Designing a nanobody against a helix-turn-helix regulator

A glycine, with no side chain to shield its backbone, sits in a short loop between two helices of the target, a helix-turn-helix transcriptional regulator from Mycobacteriales. The site around it also includes nonpolar helix residues and charges of both signs. All structures and outcomes here come from computation, so they are plausible but untested predictions.

The target sequence is: MTIKKAQLGRVDVRRFNIEEVAGIIGTSPSAVREMHKYGRGPVMYLLGKRLVCDEADLVAWVDRQKAKTARGELADQFRDPAEIDGAA

The starting nanobody is: QVQLQESGGGLVQPGGSLRLSCAASGRSISTDNMSWFRQAPGKEREFVAVAPGFGGGAFYADSVQGRFTVSRDDAKNTVYLQMNSLKPEDTAVYYCAIFIVRTRSGIAAYWGQGTQVTVSA

A model of the two together, with the target as the first chain:
Amino acid sequence: MTIKKAQLGRVDVRRFNIEEVAGIIGTSPSAVREMHKYGRGPVMYLLGKRLVCDEADLVAWVDRQKAKTARGELADQFRDPAEIDGAA
Amino acid sequence: QVQLQESGGGLVQPGGSLRLSCAASGRSISTDNMSWFRQAPGKEREFVAVAPGFGGGAFYADSVQGRFTVSRDDAKNTVYLQMNSLKPEDTAVYYCAIFIVRTRSGIAAYWGQGTQVTVSA
């Protein structure tokens, strides 16, 4: 993955492999594979023989984690309504 | 602007040890996931380890688990990779990286220039 110098204000669509996803979300590649196996984690799909994650899907998954777990001042704006019912 | 500079690479015999450093500038790293990756000639860049922000413990690639230890000194804005029991297959350029997820926006990636580690008899 490379940041291009002198981009014209556009962000290229990027795909991340499992190794990059692990670094981005702060875990190991084997944990990412296990998340995928059990239908948790960001949306990932096979491109050829490689399991990949589109940037938009990774960002969406991070937003989802925030919605599920956020606590603190003004956090309700980020929480998933279904998770609020279970908090005690 | 965010810049990362790796150092500490070199030539070492199998079974030896090295300690890599990654000094960051332009941003405090205290809340960032700080990662190490490596790339051997002709291979894709692979994950080695991550030191999550907020002191959450470290995660490692299976191939280095138990031999490598990542640590951070947030006061020096620096992350380290202690590499023990080195093997020839650890030969690679080692990079540190920060990935910043901007919710609802995208992911910014910053990489260092890399430091060469060579494990050879």
């Amino acid at each position: 993955m490379t940041i291009k110098k002198a981009q014209l204000g556009r962000v290229d669509v990027r795909r991340f492999n499992i190794e990059e996803v692990a670094g981005i979300i702060g875990t190991s590649p084997s944990a990412v594979r296990e998340m995928h196996k059990y239908g948790r984690g960001p949306v990932m799909y096979l491109l050829g023989k490689r399991l990949v994650c589109d940037e938009a899907d990774l960002v969406a998954w991070v937003d989802r984690q925030k919605a599920k777990t956020a606590r603190g001042e003004l956090a309700d704006q980020f929480r998933d309504p279904a998770e609020i019912d279970g908090a005690a | 602007q965010v810049q990362l500079q790796e150092s500490g690479g070199g030539l070492v015999q199998p079974g030896g040890s090295l300690r890599l450093s990654c000094a960051a500038s332009g941003r405090s790293i205290s809340t960032d996931n700080m990662s190490w990756f490596r790339q051997a000639p002709g291979k894709e860049r692979e994950f080695v380890a991550v030191a999550p922000g907020f002191g959450g413990g470290a995660f490692y690639a299976d191939s280095v688990q138990g031999r490598f230890t990542v640590s951070r000194d947030d006061a020096k804005n620096t992350v380290y990779l202690q590499m023990n029991s080195l093997k020839p297959e650890d030969t690679a350029v080692y990079y540190c990286a920060i990935f910043i997820v901007r919710t609802r926006s995208g992911i910014a990636a910053y990489w260092g220039q890399g430091t060469q580690v060579t494990v050879s008899a």

Numbering runs sequentially along each chain, not by an antibody scheme. Every substitution is in the binder, and each round is compared with the parent, the best design so far.

True or false: with F99Y, the binder no longer binds as well as the parent? False; it is predicted to bind just as well. Phe99, in CDR3, rests against the target's Gly23 and Ile24, and tyrosine does the same. The ring seems to do the work, with no evident gain from the hydroxyl. The parent is kept.

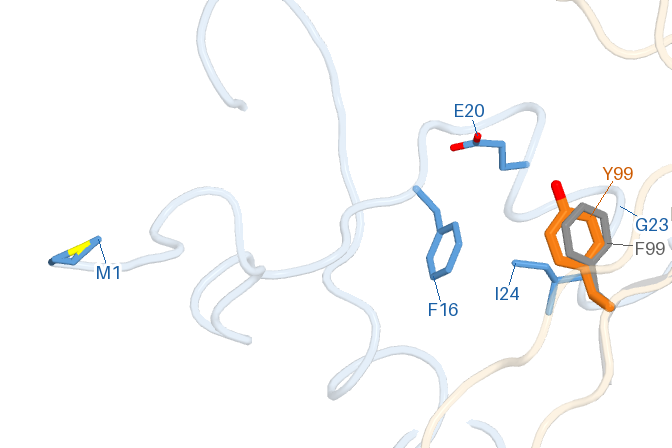
F99Y near target Gly23 and Ile24, with the old side chain in gray, the new one in orange and target residues in blue. Dashes in these pictures mark polar contacts in a single prediction; the text follows the consensus of the predictions, so the two can differ.

How does N33I compare with the parent? It probably matches it in predicted binding. Asn33, in CDR1, hydrogen-bonds to the backbone of target Ile24 and touches Gly26, the loop glycine. Isoleucine gives up the bond and lies against target Ile25 and Gly26, apparently an even trade. Asn33 stays.

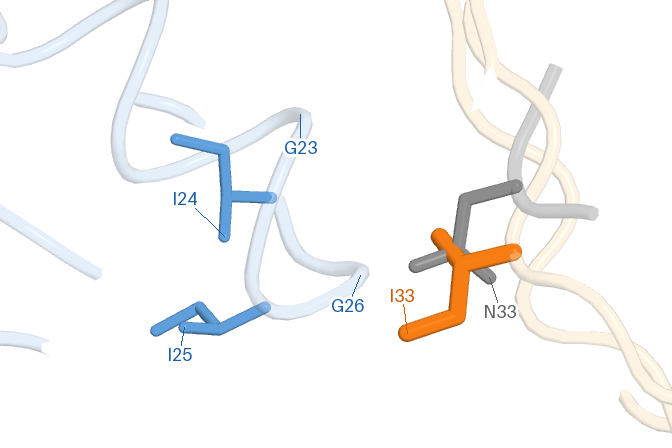
N33I with target residues Gly23 to Gly26.

Is N33L/F99Y/G106Q/I107Y neutral for binding? No, it is predicted to be highly detrimental, and is dropped. No reliable complex emerges, so the new contacts are unknown. In the parent's CDR3, Gly106 only grazes the target, but Ile107 nestles against target Phe16, Ile24, Glu55, Leu58 and Val59 while its backbone hydrogen-bonds to Arg14 and Glu55. Tyrosine may be too large for that mostly nonpolar patch, although four simultaneous substitutions leave the cause open.

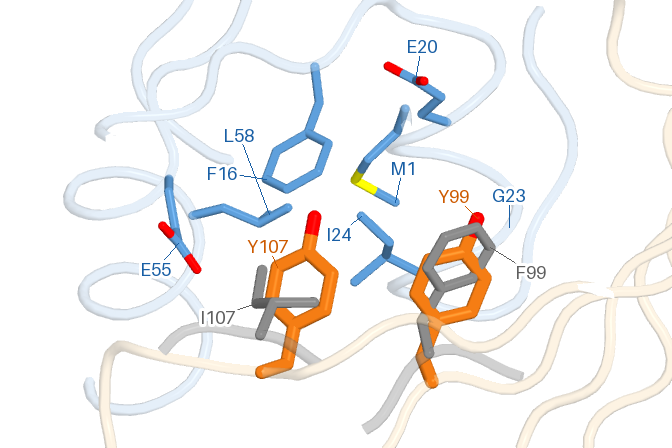
I107Y and F99Y laid onto the parent's pose, near target Phe16, Gly23, Ile24, Glu55 and Leu58.

Where should G106Y/I107S rank against the parent? Far below it in predicted binding, so the parent stands. The variant has no dependable placement on the target. Serine would remove most of the binder's nonpolar contact at 107, while tyrosine adds bulk where Gly106 skims target Glu55 and Val59. Either could be responsible.

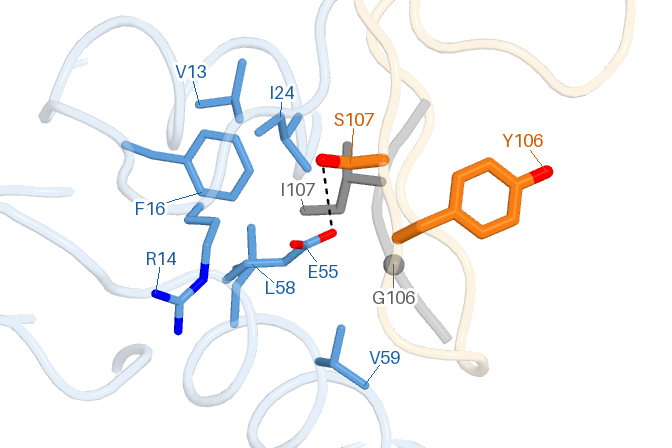
G106Y/I107S with target Arg14, Phe16, Ile24, Glu55, Leu58 and Val59.

In what direction, if any, would V50F move binding? Sharply downward, by prediction, and it is discarded. Val50, in CDR2, lies against the target loop at Gly26 and Thr27. With phenylalanine, the binding mode becomes uncertain. A glycine lets a partner approach closely, which probably leaves no room for a ring here.

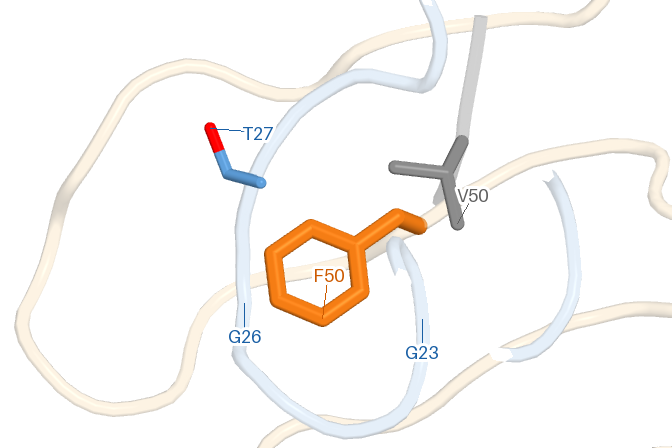
V50F beside target Gly23, Gly26 and Thr27.

Would F99I be worth ordering as a better binder than the parent? No; it is expected to bind much worse, and Phe99 stays. No convincing complex is found. Since tyrosine is tolerated, a nonpolar side chain alone seems insufficient. A flat ring may cover target Gly23 and Ile24 in a way that shorter, branched isoleucine cannot.

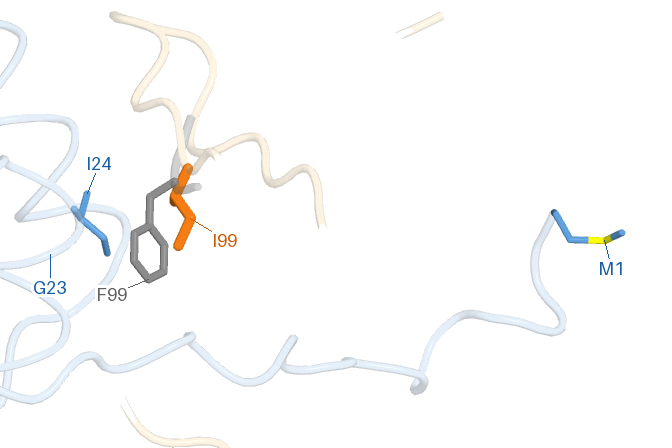
F99I beside target Gly23 and Ile24.

True or false: N33L leaves the binder weaker than the parent? False; predicted binding is about the same, and the parent is retained. Like isoleucine, leucine exchanges the hydrogen bond to target Ile24 for contact with Ile25 and still touches Gly26. With N33L and F99Y each harmless alone, suspicion in the third round falls on binder positions 106 and 107.

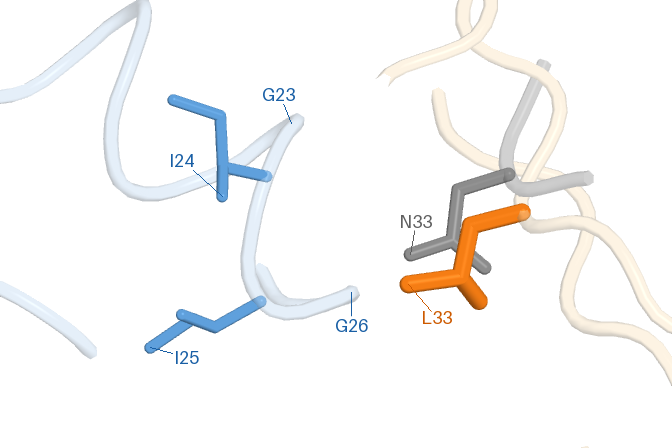
N33L with target residues Gly23 to Gly26.

How does S35W/G106Y measure up to the parent? It probably underperforms badly in predicted binding, and is set aside. Ser35, in CDR1, is close enough to hydrogen-bond to the backbone of target Gly23, so tryptophan could well collide with that helix. However, the variant cannot be placed with confidence, and the tyrosine at binder position 106 may share the blame.

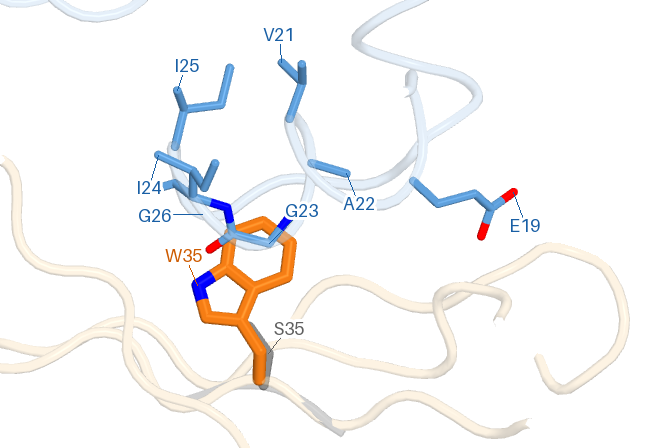
S35W laid onto the parent's pose, near target Ala22, Gly23 and Ile24.

Is I107N a neutral change? No, the predicted loss is large, and Ile107 stays. No trustworthy arrangement of the two proteins remains. Asparagine is close to isoleucine in size and could in principle make the same backbone bonds, so the likely problem is a polar amide facing target Phe16, Ile24, Leu58 and Val59. This time the effect belongs to position 107 alone.

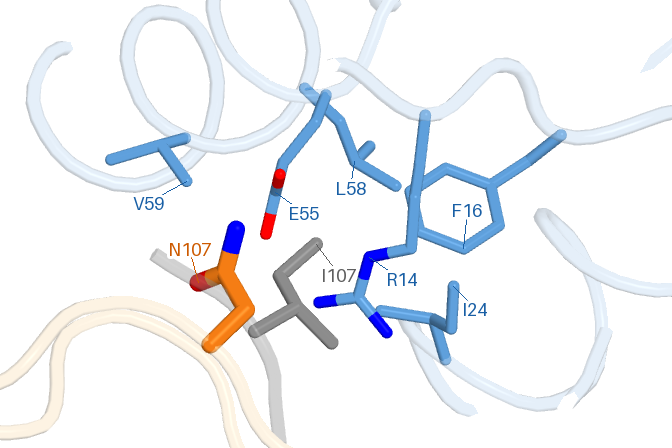
I107N laid onto the parent's pose, among target Arg14, Phe16, Ile24, Glu55, Leu58 and Val59.

How should N33P/P52G/T103R/R104T be ranked against the parent? Level with it in predicted binding, so none of the four is carried forward. In CDR3, Thr103 hardly reaches target Asp63, whereas arginine lies against it and forms a salt bridge. Meanwhile, Pro33 touches target Gly26 but lacks the bond to Ile24. The binder also loses its light contacts from position 52 to target Gly26 and from position 104 to Val59 and Asp63. Gains and losses may cancel.

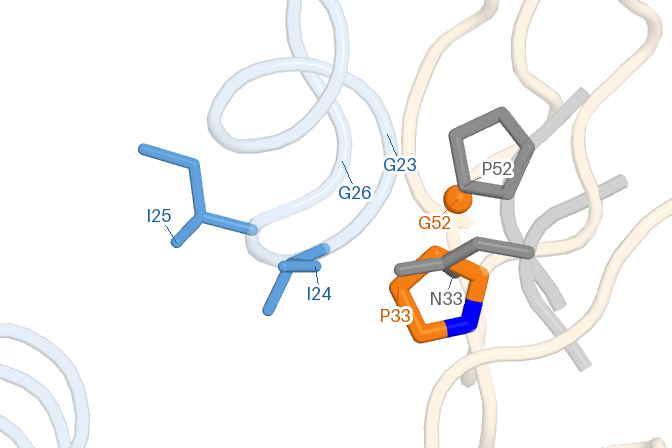
N33P and P52G with target residues Gly23 to Gly26.

Which way, if any, would T103R/Y110H shift binding? Upward, according to the prediction, and this variant becomes the parent. Arg103 again reaches target Asp63, though without a salt bridge in this model. A long, positive side chain suits that acidic residue and is the visible explanation. Binder position 110 makes no lasting target contact as either tyrosine or histidine, but an indirect contribution cannot be excluded.

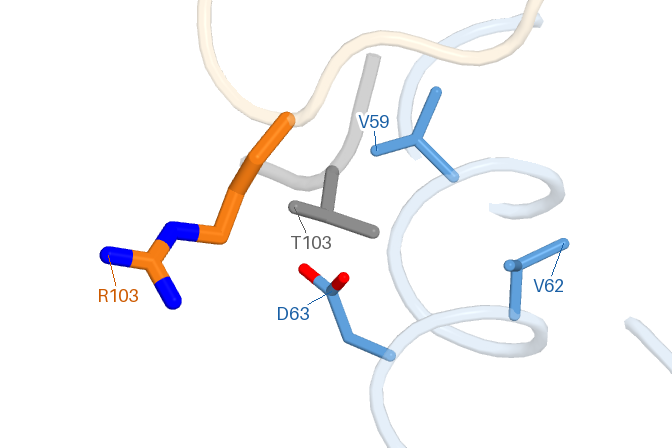
T103R near target Val59, Val62 and Asp63.

For someone choosing what to order, is P52N better or worse than the parent? Better; predicted binding improves, and it is carried forward. Pro52, in CDR2, only brushes target Gly26. Asparagine settles against that glycine and hydrogen-bonds to its backbone, while binder Asn33 loses its own contact there. An exposed backbone is a natural partner for a small amide, which probably explains the gain.

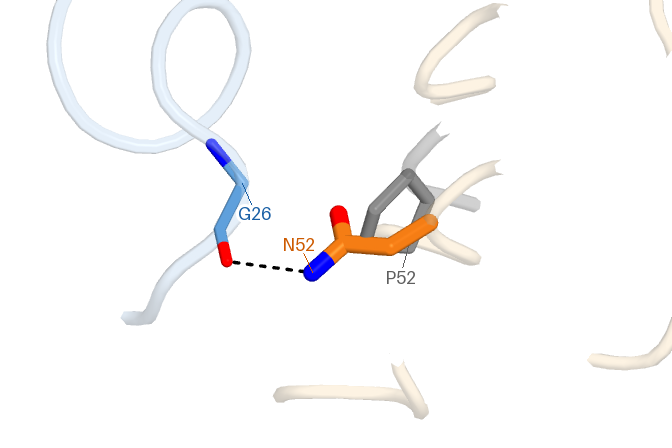
P52N beside target Gly26.

True or false: with I107P, the binder falls short of the parent? True; it is predicted to bind far less well, and is not kept. Proline retains the backbone bond to target Arg14 and still touches Phe16, Ile24 and Glu55. It loses the bond to Glu55, as might be expected without a backbone NH, along with contact with Leu58 and Val59. The disturbance spreads: binder Ser35 loses its bond to target Gly23, Phe37 leaves target Glu20, and Val101 leaves target Val59.

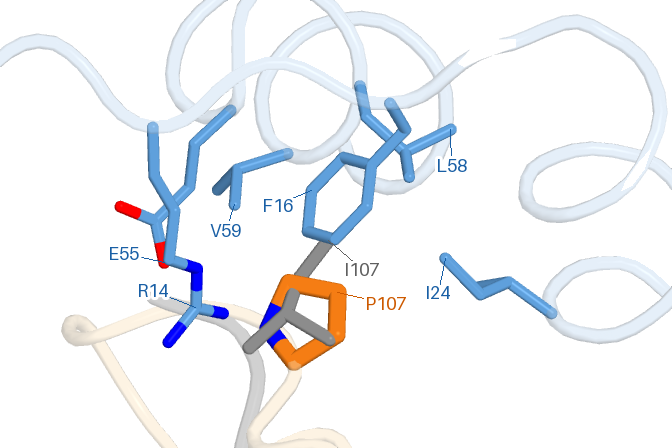
I107P with target Arg14, Phe16, Ile24, Glu55, Leu58 and Val59.

How does S35Y/V101M/R102K/R103E fare against the parent? It probably underperforms by a wide margin in predicted binding, and the parent stands. No credible complex forms in the model. Tyr35 could crowd target Gly23, and Glu103 would bring a negative charge toward target Asp63. The other substitutions alter Val101, which rests on target Val59 and Val62, and Arg102, which forms a salt bridge with target Asp85. Their separate effects are unknown.

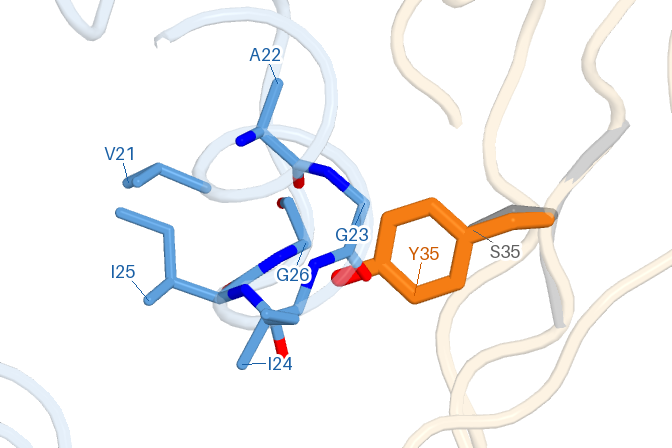
S35Y laid onto the parent's pose, near target Ala22, Gly23 and Ile24.

Is S35V/G106N neutral for binding? No, it is predicted to be detrimental, and is dropped. Val35 touches target Gly23 but cannot make serine's hydrogen bond, and binder Phe99 loses contact with that same glycine. Asn106 skims target Glu55 and Val59 much as glycine does. Crowding by the branched valine is plausible, though neither substitution is tested alone.

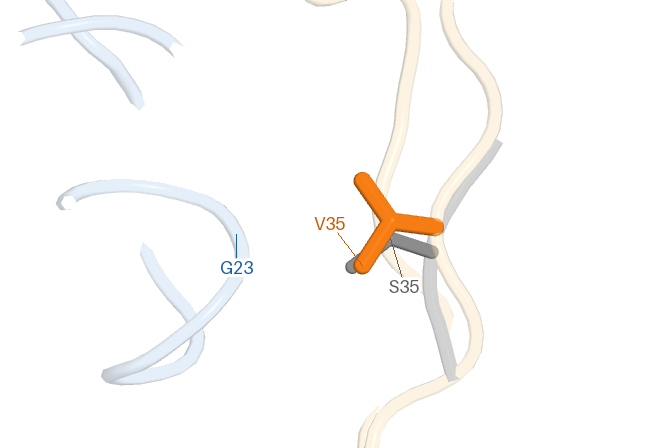
S35V beside target Gly23.

Where does N33P rank against the parent? About level in predicted binding, so Asn33 remains. Proline forfeits the bond to target Ile24 and only grazes Gly23, Ile24 and Gly26. Elsewhere, binder Ser35 loses its bond to target Gly23, while Arg103 gains a salt bridge with target Asp63. Neither CDR1 hydrogen bond appears indispensable.

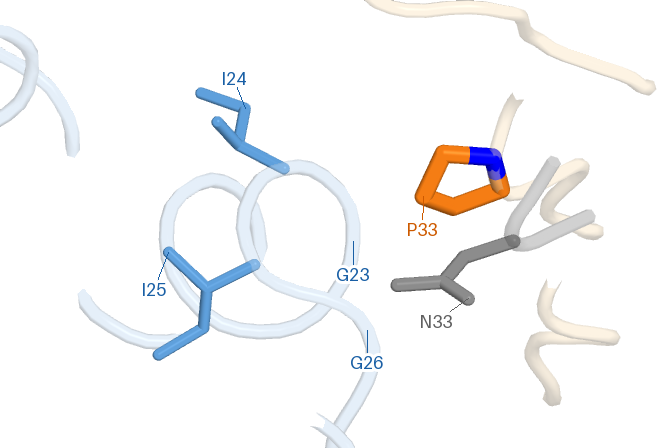
N33P with target residues Gly23 to Gly26.

In what direction, if any, would V50K/A109W take binding? Steeply downward, by prediction, and the parent is kept. The variant finds no well-defined position on the target. Lysine would put a long, charged side chain against target Gly26 and Thr27, where phenylalanine also seems not to fit. Tryptophan adds bulk in CDR3, where Ala109 lightly touches target Arg14, and could contribute too.

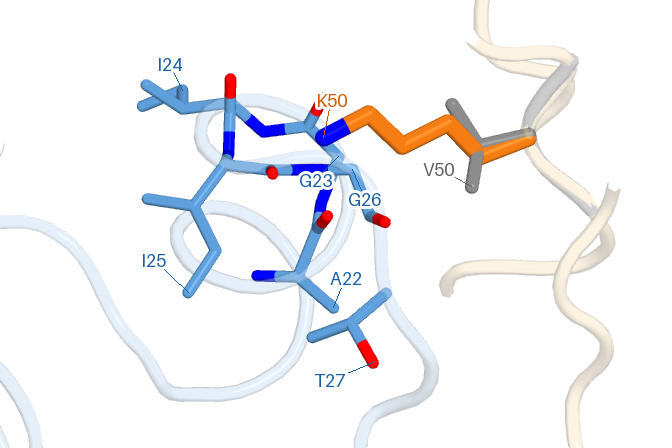
V50K laid onto the parent's pose, near target Gly23, Gly26 and Thr27.

If G53P/R102S/S105T/A109D were ordered, should it bind better or worse than the parent? Better; binding is expected to improve, and all four substitutions are kept. Asp109 turns alanine's slight contact with target Arg14 into a salt bridge, and Arg103 gains one with target Asp63. Ser102 gives up the bridge to target Asp85 and just brushes Val59. Binder Ser35 loses its bond to target Gly23, and Phe59 slips off target Gly26. Positions 53 and 105 have no regular target contact before or after. The new charge pairs may outweigh the losses, but no single substitution can be credited.

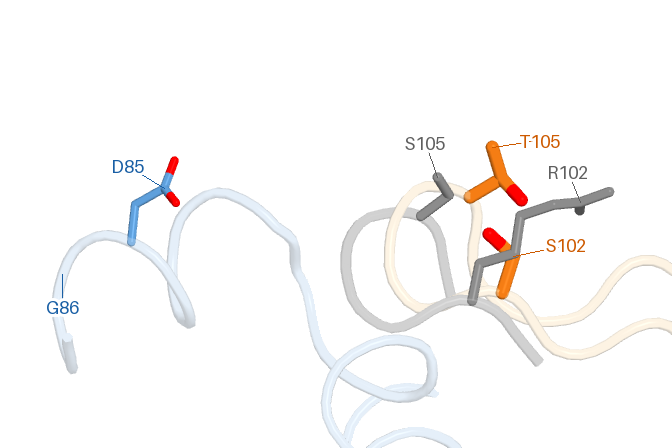
R102S and S105T with target Asp85 and Gly86.

The best design combines P52N/G53P/R102S/T103R/S105T/A109D/Y110H. It is predicted to bind far better than the starting nanobody, with a confidently modelled interface.

Its sequence is: QVQLQESGGGLVQPGGSLRLSCAASGRSISTDNMSWFRQAPGKEREFVAVANPFGGGAFYADSVQGRFTVSRDDAKNTVYLQMNSLKPEDTAVYYCAIFIVSRRTGIADHWGQGTQVTVSA

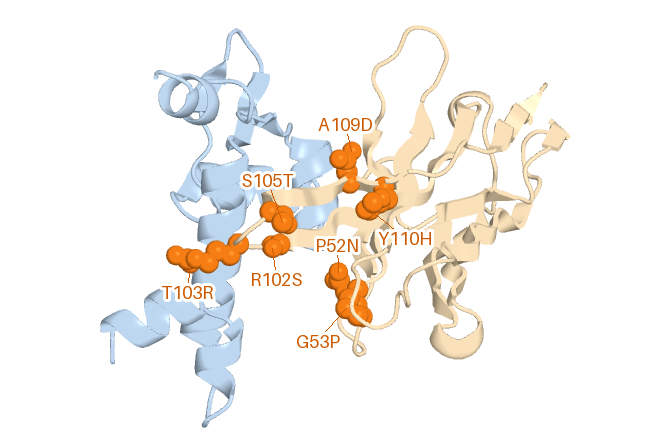
The whole final complex, with the target in pale blue, the binder in pale orange and the side chains that differ from the start as orange spheres.

What, then, does this target want from a binder? The predictions favor isoleucine at 107, covering target Phe16, Ile24, Leu58 and Val59 with a backbone free to bond to Arg14 and Glu55. They favor an aromatic ring at 99 over target Gly23 and Ile24, a compact valine at 50 against the loop, and asparagine at 52 to bond with the backbone of target Gly26. Arg103 opposite target Asp63 and Asp109 opposite target Arg14 also appear helpful, although both arrive with other substitutions.

Several supporting contacts are never tested alone. Binder Val101 rests on target Val59 and Val62. In the framework, Phe37 meets target Glu19 and Glu20, Phe47 spans target Glu19 to Pro29, and Glu44 pairs with target Arg50.

Binder position 33 is forgiving, accepting isoleucine, leucine or proline. The predictions argue against asparagine or proline at 107, isoleucine at 99 and bulk at 50. On the weaker evidence of combined substitutions, they also favor keeping positions 35 and 106 small and avoiding a negative charge at 103.